# Mutating a nanobody against Megavirus chilense ribonuclease H

The target was ribonuclease H from Megavirus chilense: MYKKTRKIDIENVIVFTDGSCVNNGRKHAVGGIGIHFPDRTLNDISRIFTKGCCTNQRTELYAILYAIKYVHSEIGLQNCILNIFTDSQYSINCITKWVPAWIKNNWRTKNNTAVANREFIEPIYRYYNKYNINFTHVDAHTGRDDYDSIANAKADYLATKATKKAISEKKIRMK

The starting nanobody, numbered sequentially along its chain, was: QVQLQESGGGLVQPGGSLRLSCAASGTIDIDGGMGWYRQAPGKERELVASILEGDFTFYAESVEGRFTISRDNVKNTLYLQMNSLKPEDTAMYYCRDILYNSWGQGTQVTVSS

A model of the two together, with the target as the first chain:
Amino acid sequence: MYKKTRKIDIENVIVFTDGSCVNNGRKHAVGGIGIHFPDRTLNDISRIFTKGCCTNQRTELYAILYAIKYVHSEIGLQNCILNIFTDSQYSINCITKWVPAWIKNNWRTKNNTAVANREFIEPIYRYYNKYNINFTHVDAHTGRDDYDSIANAKADYLATKATKKAISEKKIRMK
Amino acid sequence: QVQLQESGGGLVQPGGSLRLSCAASGTIDIDGGMGWYRQAPGKERELVASILEGDFTFYAESVEGRFTISRDNVKNTLYLQMNSLKPEDTAMYYCRDILYNSWGQGTQVTVSS
Repeated sequence: MYKKTRKIDIENVIVFTDGSCVNNGRKHAVGGIGIHFPDRTLNDISRIFTKGCCTNQRTELYAILYAIKYVHSEIGLQNCILNIFTDSQYSINCITKWVPAWIKNNWRTKNNTAVANREFIEPIYRYYNKYNINFTHVDAHTGRDDYDSIANAKADYLATKATKKAISEKKIRMK
Repeated sequence: QVQLQESGGGLVQPGGSLRLSCAASGTIDIDGGMGWYRQAPGKERELVASILEGDFTFYAESVEGRFTISRDNVKNTLYLQMNSLKPEDTAMYYCRDILYNSWGQGTQVTVSS
């Protein structure tokens, strides 16, 4: 007798990501990432950015990559539709718009220089291309009380909290 | 269908080390990745570490810097090197093939003086 199997619904996972960086573009820059699941699918994340040179763009990209790896490890990207909300239009454009041309040009710009931030962009694109991952832009720092604005503010808080921790740890080391 | 068998657990003093192994039979899809999870008595199972396509690794904050995940795709074997073990690391440790959602039976790690 064929055993009745429960239909497994594809889980819609909603995540808001944000990066934070102080002294952006300077050698003393520090930052953090924030990852918020407004439906409590997974626990929120607040982590200091430790992946090389700290910039706003790199913290935004790393927050996205970290969220993808976290969801994949906990849930499996084959089992869900991952909906990533970010205020980083740069990150969205990298993944959804620019990578195909970069691949065709061996990850070099029109000026024959290496594409910046490839170490984050390439793995994000590989997941994006293989699994059901959607990107949605949200406005930063709106102050509005709608769902997206509240959730983005939480991701921003988590990123800023991590950046403040990084600043505190740096002051200790400087003494 | 993939079958997973953990080994390498045991009793160890705080500060000690253990190396867990997970032998996989059947076909492993390296794009789906593999991971180590643990469950202490009375607690929910939690992610310890995973290794995904492109050899990207993920570590829980509580083990980062102390544990190292690795794999040998030729031998279909996943490893967890656990250094500087603490009593809080005491748990049943499971390996998982993420794509197939296949779990091993577990190996006990007990950190006690």

All structures and binding outcomes were predicted by computation, not measured.

## Trial 1: glutamate 53 to proline, phenylalanine 58 to glutamine, leucine 99 to alanine

In the starting nanobody, the first template, Glu53 touched target Tyr127, Phe58 lay against target Tyr66, Lys69 and Tyr70, and Leu99 met target Gln78. Together the mutations were predicted to be strongly deleterious. No reliable pose emerged, possibly because two hydrophobic side chains were lost.

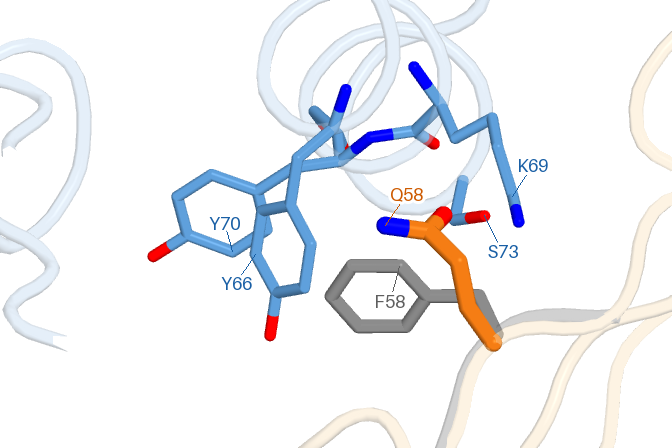
Phenylalanine 58 to glutamine (old side chain gray, new orange), beside target Tyr66, Lys69 and Tyr70 (blue). These views use one predicted model apiece and draw its polar contacts as dashes; the text goes by what most predictions agree on, which may be fewer bonds.

## Trial 2: glutamate 53 to phenylalanine, arginine 96 to serine

Binder Glu53 rested on target Tyr127, and binder Arg96 hydrogen-bonded to the backbone of target Ser73. The prediction was strongly deleterious. The variant's placement was uncertain, but serine may have been too short to replace arginine's bond.

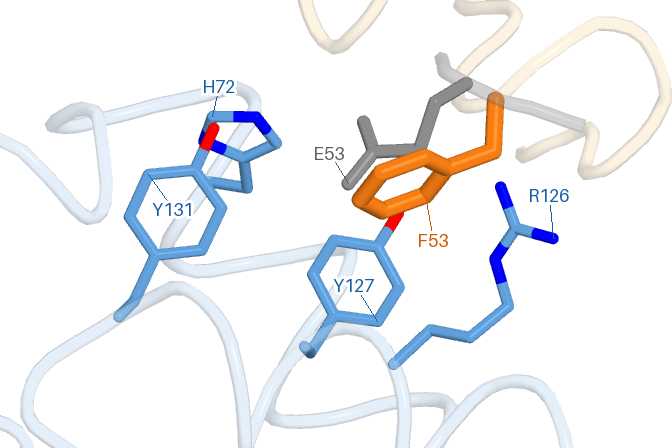
Glutamate 53 to phenylalanine, near target His72, Tyr127 and Tyr131.

## Trial 3: phenylalanine 56 to isoleucine, phenylalanine 58 to tyrosine

Both binder rings touched target Lys69, with Phe56 also reaching target Pro123. Replacing them was predicted to be deleterious. Without a dependable pose, the lost ring and the added hydroxyl remained equally plausible causes.

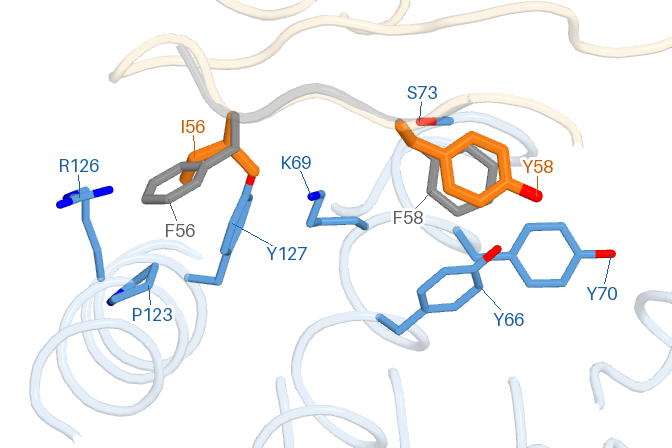
Phenylalanine 56 to isoleucine and phenylalanine 58 to tyrosine, near target Tyr66, Lys69 and Pro123.

## Trial 4: serine 50 to aspartate, arginine 96 to phenylalanine, leucine 99 to isoleucine

Binder Ser50 and Arg96 both hydrogen-bonded to target Ser73, while binder Leu99 contacted target Gln78. This set was predicted to be strongly deleterious. No convincing complex formed, perhaps because both bonds to Ser73 were disturbed.

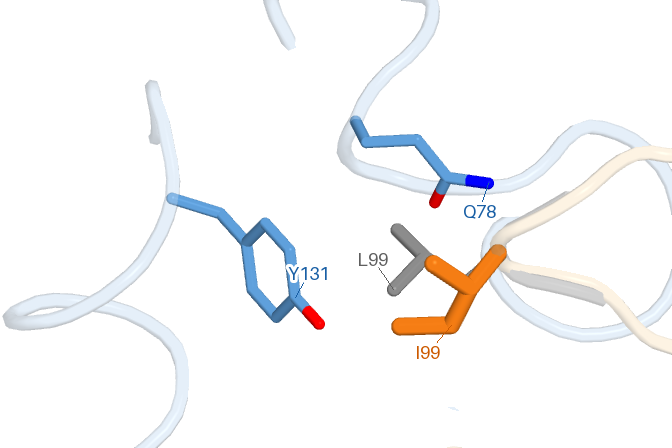
Leucine 99 to isoleucine, near target Gln78 and Tyr131.

## Trial 5: leucine 52 to phenylalanine, phenylalanine 58 to tyrosine

Binder Leu52 sat against target Lys69 and His72, and binder Phe58 against target Tyr66, Lys69 and Tyr70. Enlarging both was predicted to be severely deleterious. They may have crowded the target helix, although the pose was too uncertain to tell.

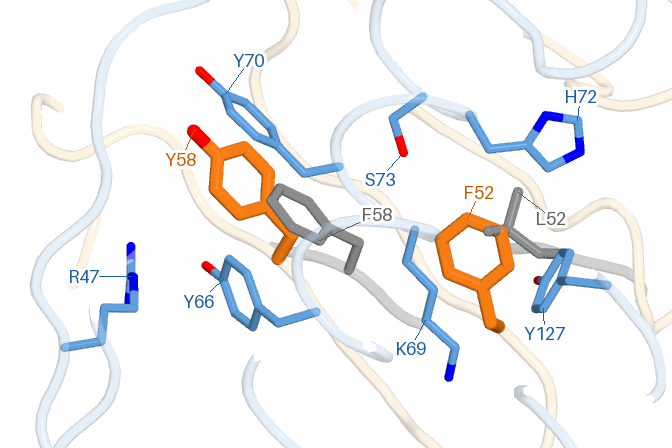
Leucine 52 to phenylalanine and phenylalanine 58 to tyrosine, near target Lys69, Tyr70 and His72.

## Trial 6: glycine 33 to proline, isoleucine 98 to threonine, leucine 99 to arginine

Gly33, in the binder's CDR1 loop, had no stable contact, while Ile98 and Leu99 in CDR3 hydrogen-bonded through their backbones to target Gln78. The combination was predicted to be strongly beneficial and became the template.

Pro33 now pressed against target His72. Thr98 bonded to the backbone of target Ser73 and touched target Ile75, whereas Arg99 only grazed the target. Binder Tyr37 and Glu53 gained hydrogen bonds to target Glu74 and His72, respectively, while binder Asp31 lost its salt bridge and Arg96 its hydrogen bond. Proline may have stiffened the loop, and threonine's hydroxyl probably suited exposed backbone near the helix end, but no mutation was tested alone.

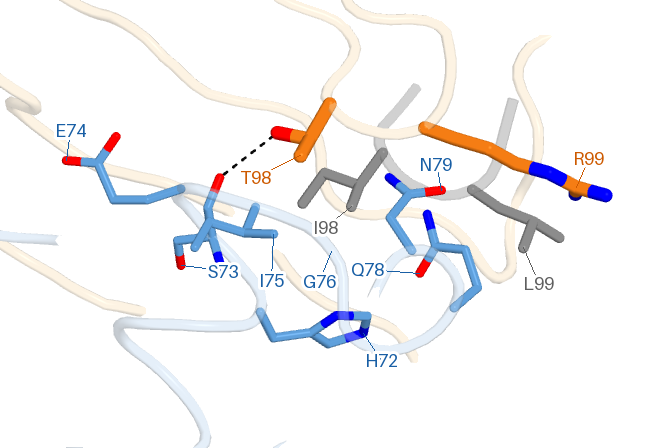
Isoleucine 98 to threonine and leucine 99 to arginine, near target Ser73, Ile75 and Gln78.

## Trial 7: proline 33 to glycine, threonine 98 to glutamine

The template's Pro33 touched target His72, and its Thr98 engaged target Ser73 and Ile75. The pair of mutations was predicted to be strongly deleterious. No trustworthy pose resulted; glycine may have loosened the loop, or glutamine overreached threonine's partner.

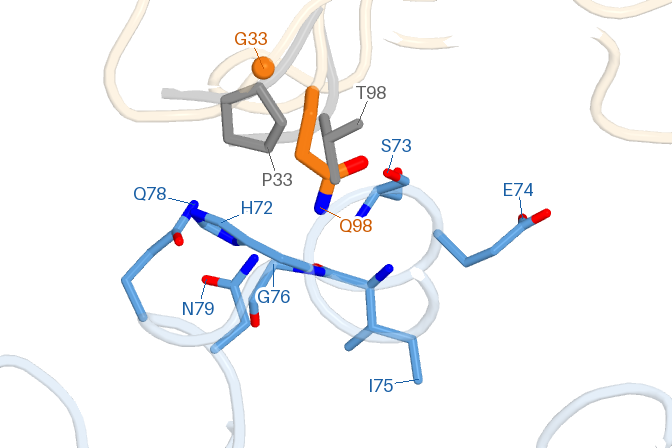
Proline 33 to glycine and threonine 98 to glutamine, near target His72, Ser73 and Ile75.

## Trial 8: proline 33 to asparagine, phenylalanine 58 to tryptophan

Binder Pro33 met target His72, while binder Phe58 covered target Tyr66, Lys69 and Tyr70. A strongly deleterious effect was predicted. The binder could not be placed reliably, conceivably through lost rigidity or tryptophan's bulk.

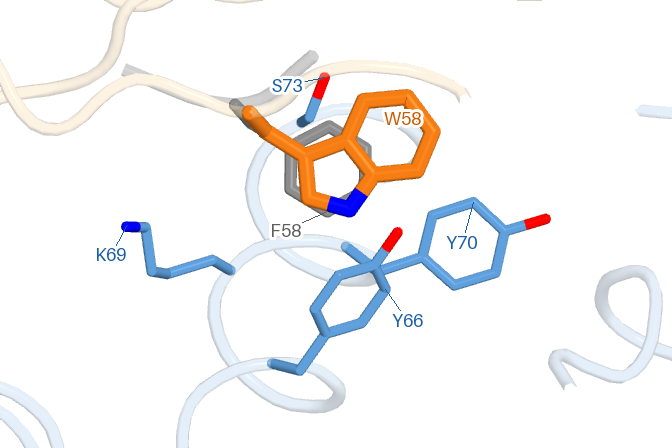
Phenylalanine 58 to tryptophan, beside target Tyr66, Lys69 and Tyr70.

## Trial 9: serine 50 to arginine, glutamate 53 to leucine, phenylalanine 56 to isoleucine

Binder Ser50 bonded to target Ser73, and binder Phe56 touched target Lys69. The template's Glu53 hydrogen-bonded to target His72 and Tyr131 and formed a salt bridge with target Lys130. The mutations were predicted to be strongly deleterious. The pose was unresolved, but leucine could not supply those polar bonds, and arginine may not have fitted serine's space.

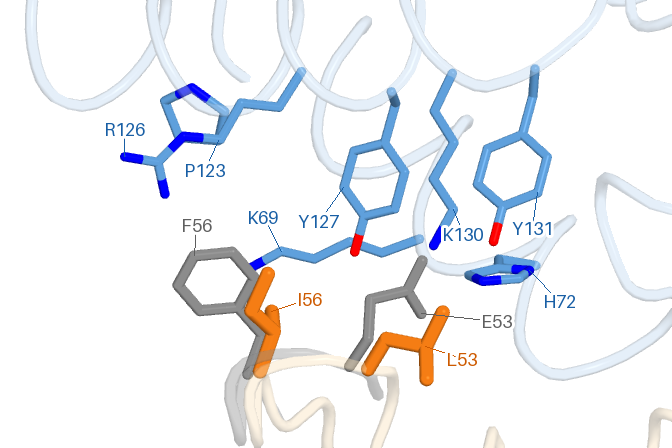
Glutamate 53 to leucine and phenylalanine 56 to isoleucine, near target Lys69, His72, Lys130 and Tyr131.

## Trial 10: proline 33 to glycine, glutamate 53 to aspartate, threonine 98 to serine

Binder Pro33 and Glu53 shared target His72, and binder Thr98 met target Ser73 and Ile75. Shrinking all three was predicted to be severely deleterious. No credible pose remained, suggesting that keeping the charge and hydroxyl could not offset lost reach, packing or rigidity.

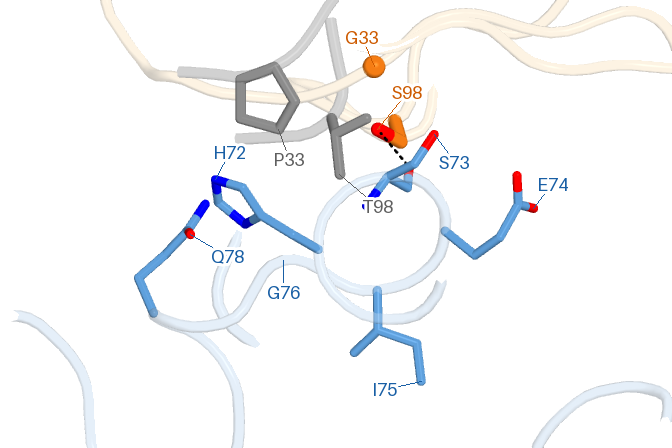
Proline 33 to glycine and threonine 98 to serine, near target His72, Ser73 and Ile75.

## Trial 11: methionine 34 to arginine, phenylalanine 58 to isoleucine

Binder Met34 made no lasting contact, while Phe58 in CDR2 lay on target Tyr66, Lys69 and Tyr70. These mutations were predicted to be beneficial, and both entered the template.

Ile58 kept all three partners, and Arg34 found none. Binder Leu52 now also touched target Ser73, and framework Glu61 gained a bond to the backbone of target Ile48 and a salt bridge with target Lys165. Binder Tyr37 lost its bond to target Ser73, and binder Leu47 its contact with target Glu74. The smaller hydrophobic residue may have let the framework settle differently, although an indirect effect of Arg34 could not be excluded.

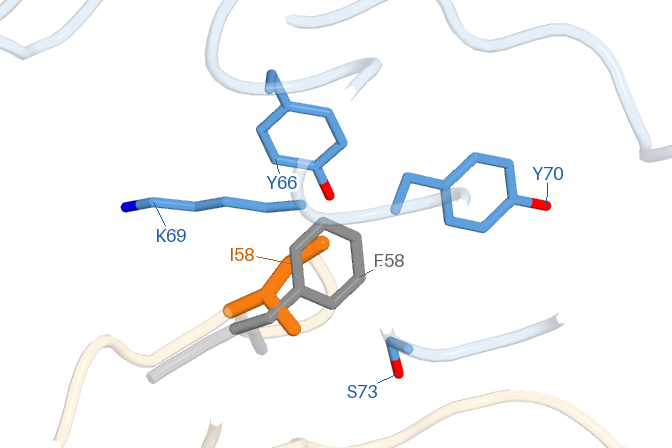
Phenylalanine 58 to isoleucine, beside target Tyr66, Lys69 and Tyr70.

## Trial 12: aspartate 29 to serine, glycine 32 to serine

Neither CDR1 residue consistently touched the target. The change was predicted to be neutral and was not kept. The serines were likewise unengaged. Binder Asp31 regained a salt bridge with target Lys130 as binder Glu61 lost its own, shifts that may have cancelled.

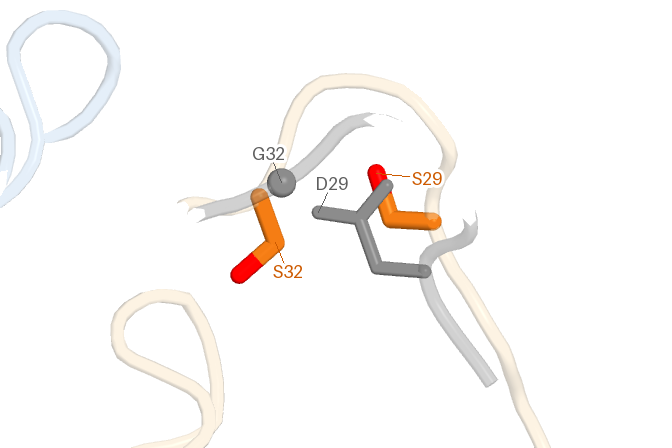
Aspartate 29 to serine and glycine 32 to serine, with no target residue close enough to draw.

## Trial 13: isoleucine 58 to serine, threonine 98 to leucine

Binder Ile58 contacted target Tyr66, Lys69 and Tyr70, and binder Thr98 bonded to target Ser73. The prediction was strongly deleterious. No firm pose was found, probably because serine offered little hydrophobic surface or leucine lacked a hydroxyl.

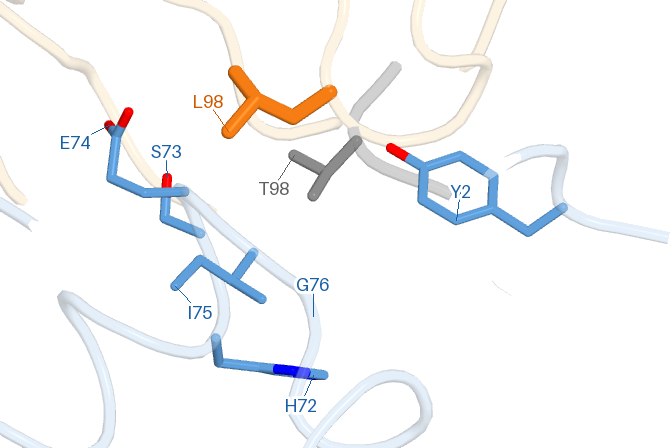
Threonine 98 to leucine, near target Ser73, Glu74 and Ile75.

## Trial 14: proline 33 to serine, glutamate 53 to threonine

Binder Pro33 leaned on target His72, while binder Glu53 linked target His72, Lys130 and Tyr131. Their replacement was predicted to be strongly deleterious. The geometry was uncertain, but serine's flexibility or threonine's short, uncharged side chain could have been responsible.

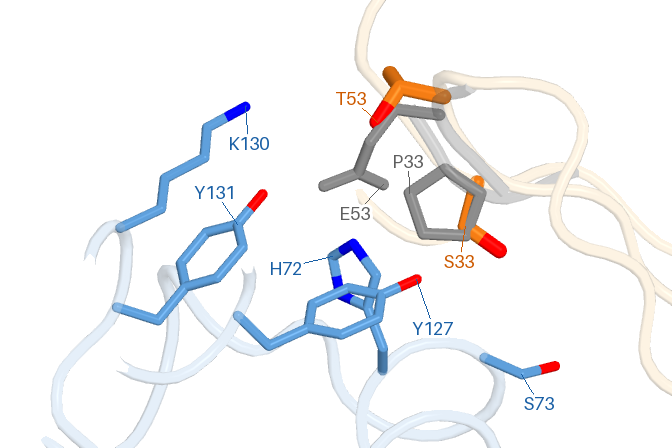
Proline 33 to serine and glutamate 53 to threonine, near target His72, Lys130 and Tyr131.

## Trial 15: threonine 57 to isoleucine, isoleucine 58 to leucine, tyrosine 59 to histidine

In the binder, Thr57 brushed target Lys69, Ile58 covered target Tyr66, Lys69 and Tyr70, and the Tyr59 backbone bonded to target Arg47. The trio was predicted to be deleterious.

His59 kept that bond, and Ile57 added a backbone bond to target Lys69. However, Leu58 missed target Tyr70, and binder Glu53 lost its salt bridge. Side-chain shape at position 58 may therefore have mattered alongside hydrophobicity.

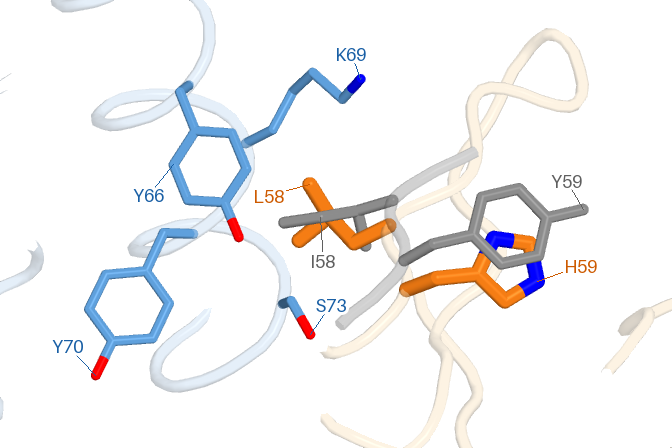
Isoleucine 58 to leucine and tyrosine 59 to histidine, near target Tyr66, Lys69 and Tyr70.

## Trial 16: leucine 52 to valine, glutamate 53 to glutamine, isoleucine 58 to proline

Binder Leu52 and Ile58 both touched target Lys69, and binder Glu53 paired with target Lys130. The outcome was predicted to be severely deleterious. With no reliable pose, reduced packing, lost charge and backbone distortion by proline all remained possible explanations.

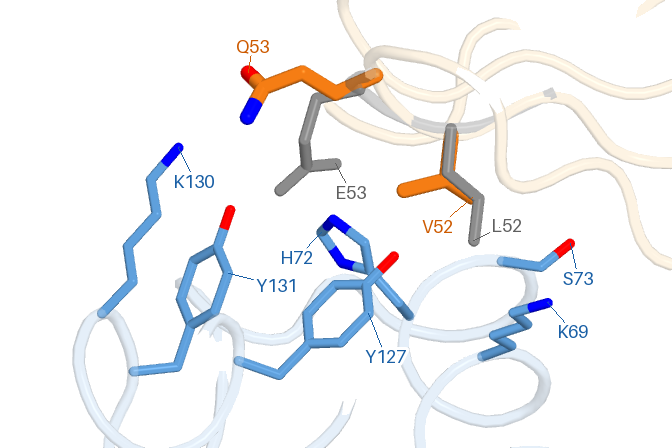
Leucine 52 to valine and glutamate 53 to glutamine, near target Lys69, His72 and Lys130.

## Trial 17: proline 33 to glycine, glutamate 53 to aspartate, isoleucine 58 to phenylalanine

Binder Pro33 and Glu53 converged on target His72, while binder Ile58 met target Tyr66, Lys69 and Tyr70. These mutations were predicted to be strongly deleterious.

The binder shifted. Phe58 retained those contacts and added target Ser73, but Gly33 scarcely reached the target and Asp53 had no stable partner. Hydrogen bonds to target Arg47 and Ile48 disappeared, although contacts with target Glu74 were gained. Aspartate may have been too short to sustain glutamate's network.

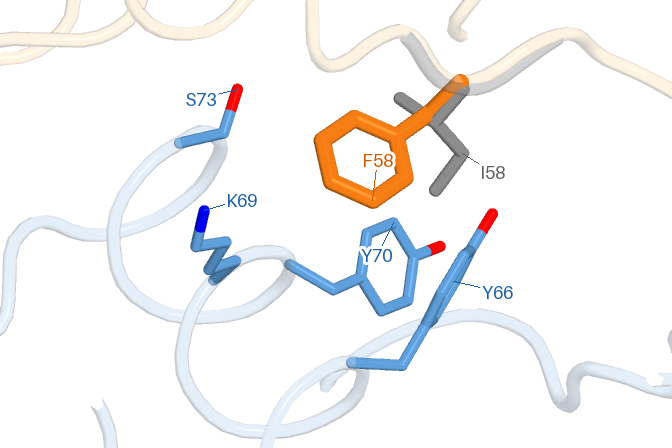
Isoleucine 58 to phenylalanine, beside target Tyr66, Lys69, Tyr70 and Ser73.

## The final design and what the target favored

The best design came from trial 11: QVQLQESGGGLVQPGGSLRLSCAASGTIDIDGPRGWYRQAPGKERELVASILEGDFTIYAESVEGRFTISRDNVKNTLYLQMNSLKPEDTAMYYCRDTRYNSWGQGTQVTVSS

It carried Pro33, Arg34, Ile58, Thr98 and Arg99, together predicted to be strongly beneficial relative to the start. Its interface was modelled with moderate confidence.

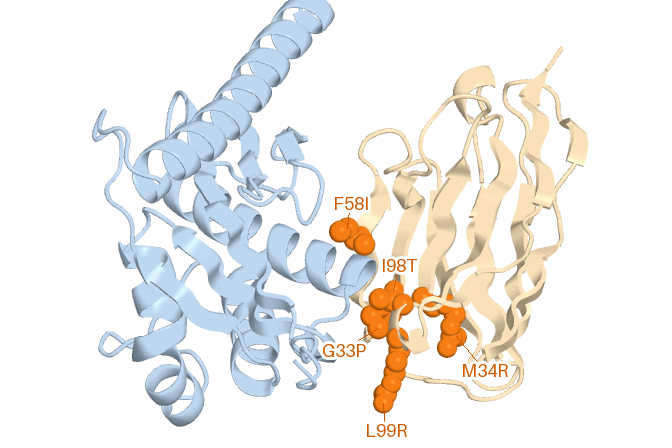
The final complex, with the target pale blue, the binder pale orange and mutated side chains as orange spheres.

Because mutations always came in groups, individual preferences remained inferences. The predictions favored nonpolar packing along the target helix from Tyr66 to Ser73, supplied by binder Pro33, Leu52 and Ile58, with binder Phe56 against target Pro123 and Tyr127. Around target Ser73 and Glu74, they favored hydrogen-bond donors: binder Tyr37, Ser50, Arg96 and Thr98. Long acidic side chains completed the interface, with binder Glu53 joining target His72, Lys130 and Tyr131, binder Glu61 meeting target Lys165, and binder Glu64 meeting target Arg47 and Lys51.

On the binder, the predictions argued against replacing Pro33 or Thr98, shortening or neutralizing Glu53, enlarging Ser50, removing Arg96, or placing a polar or oversized side chain at position 58.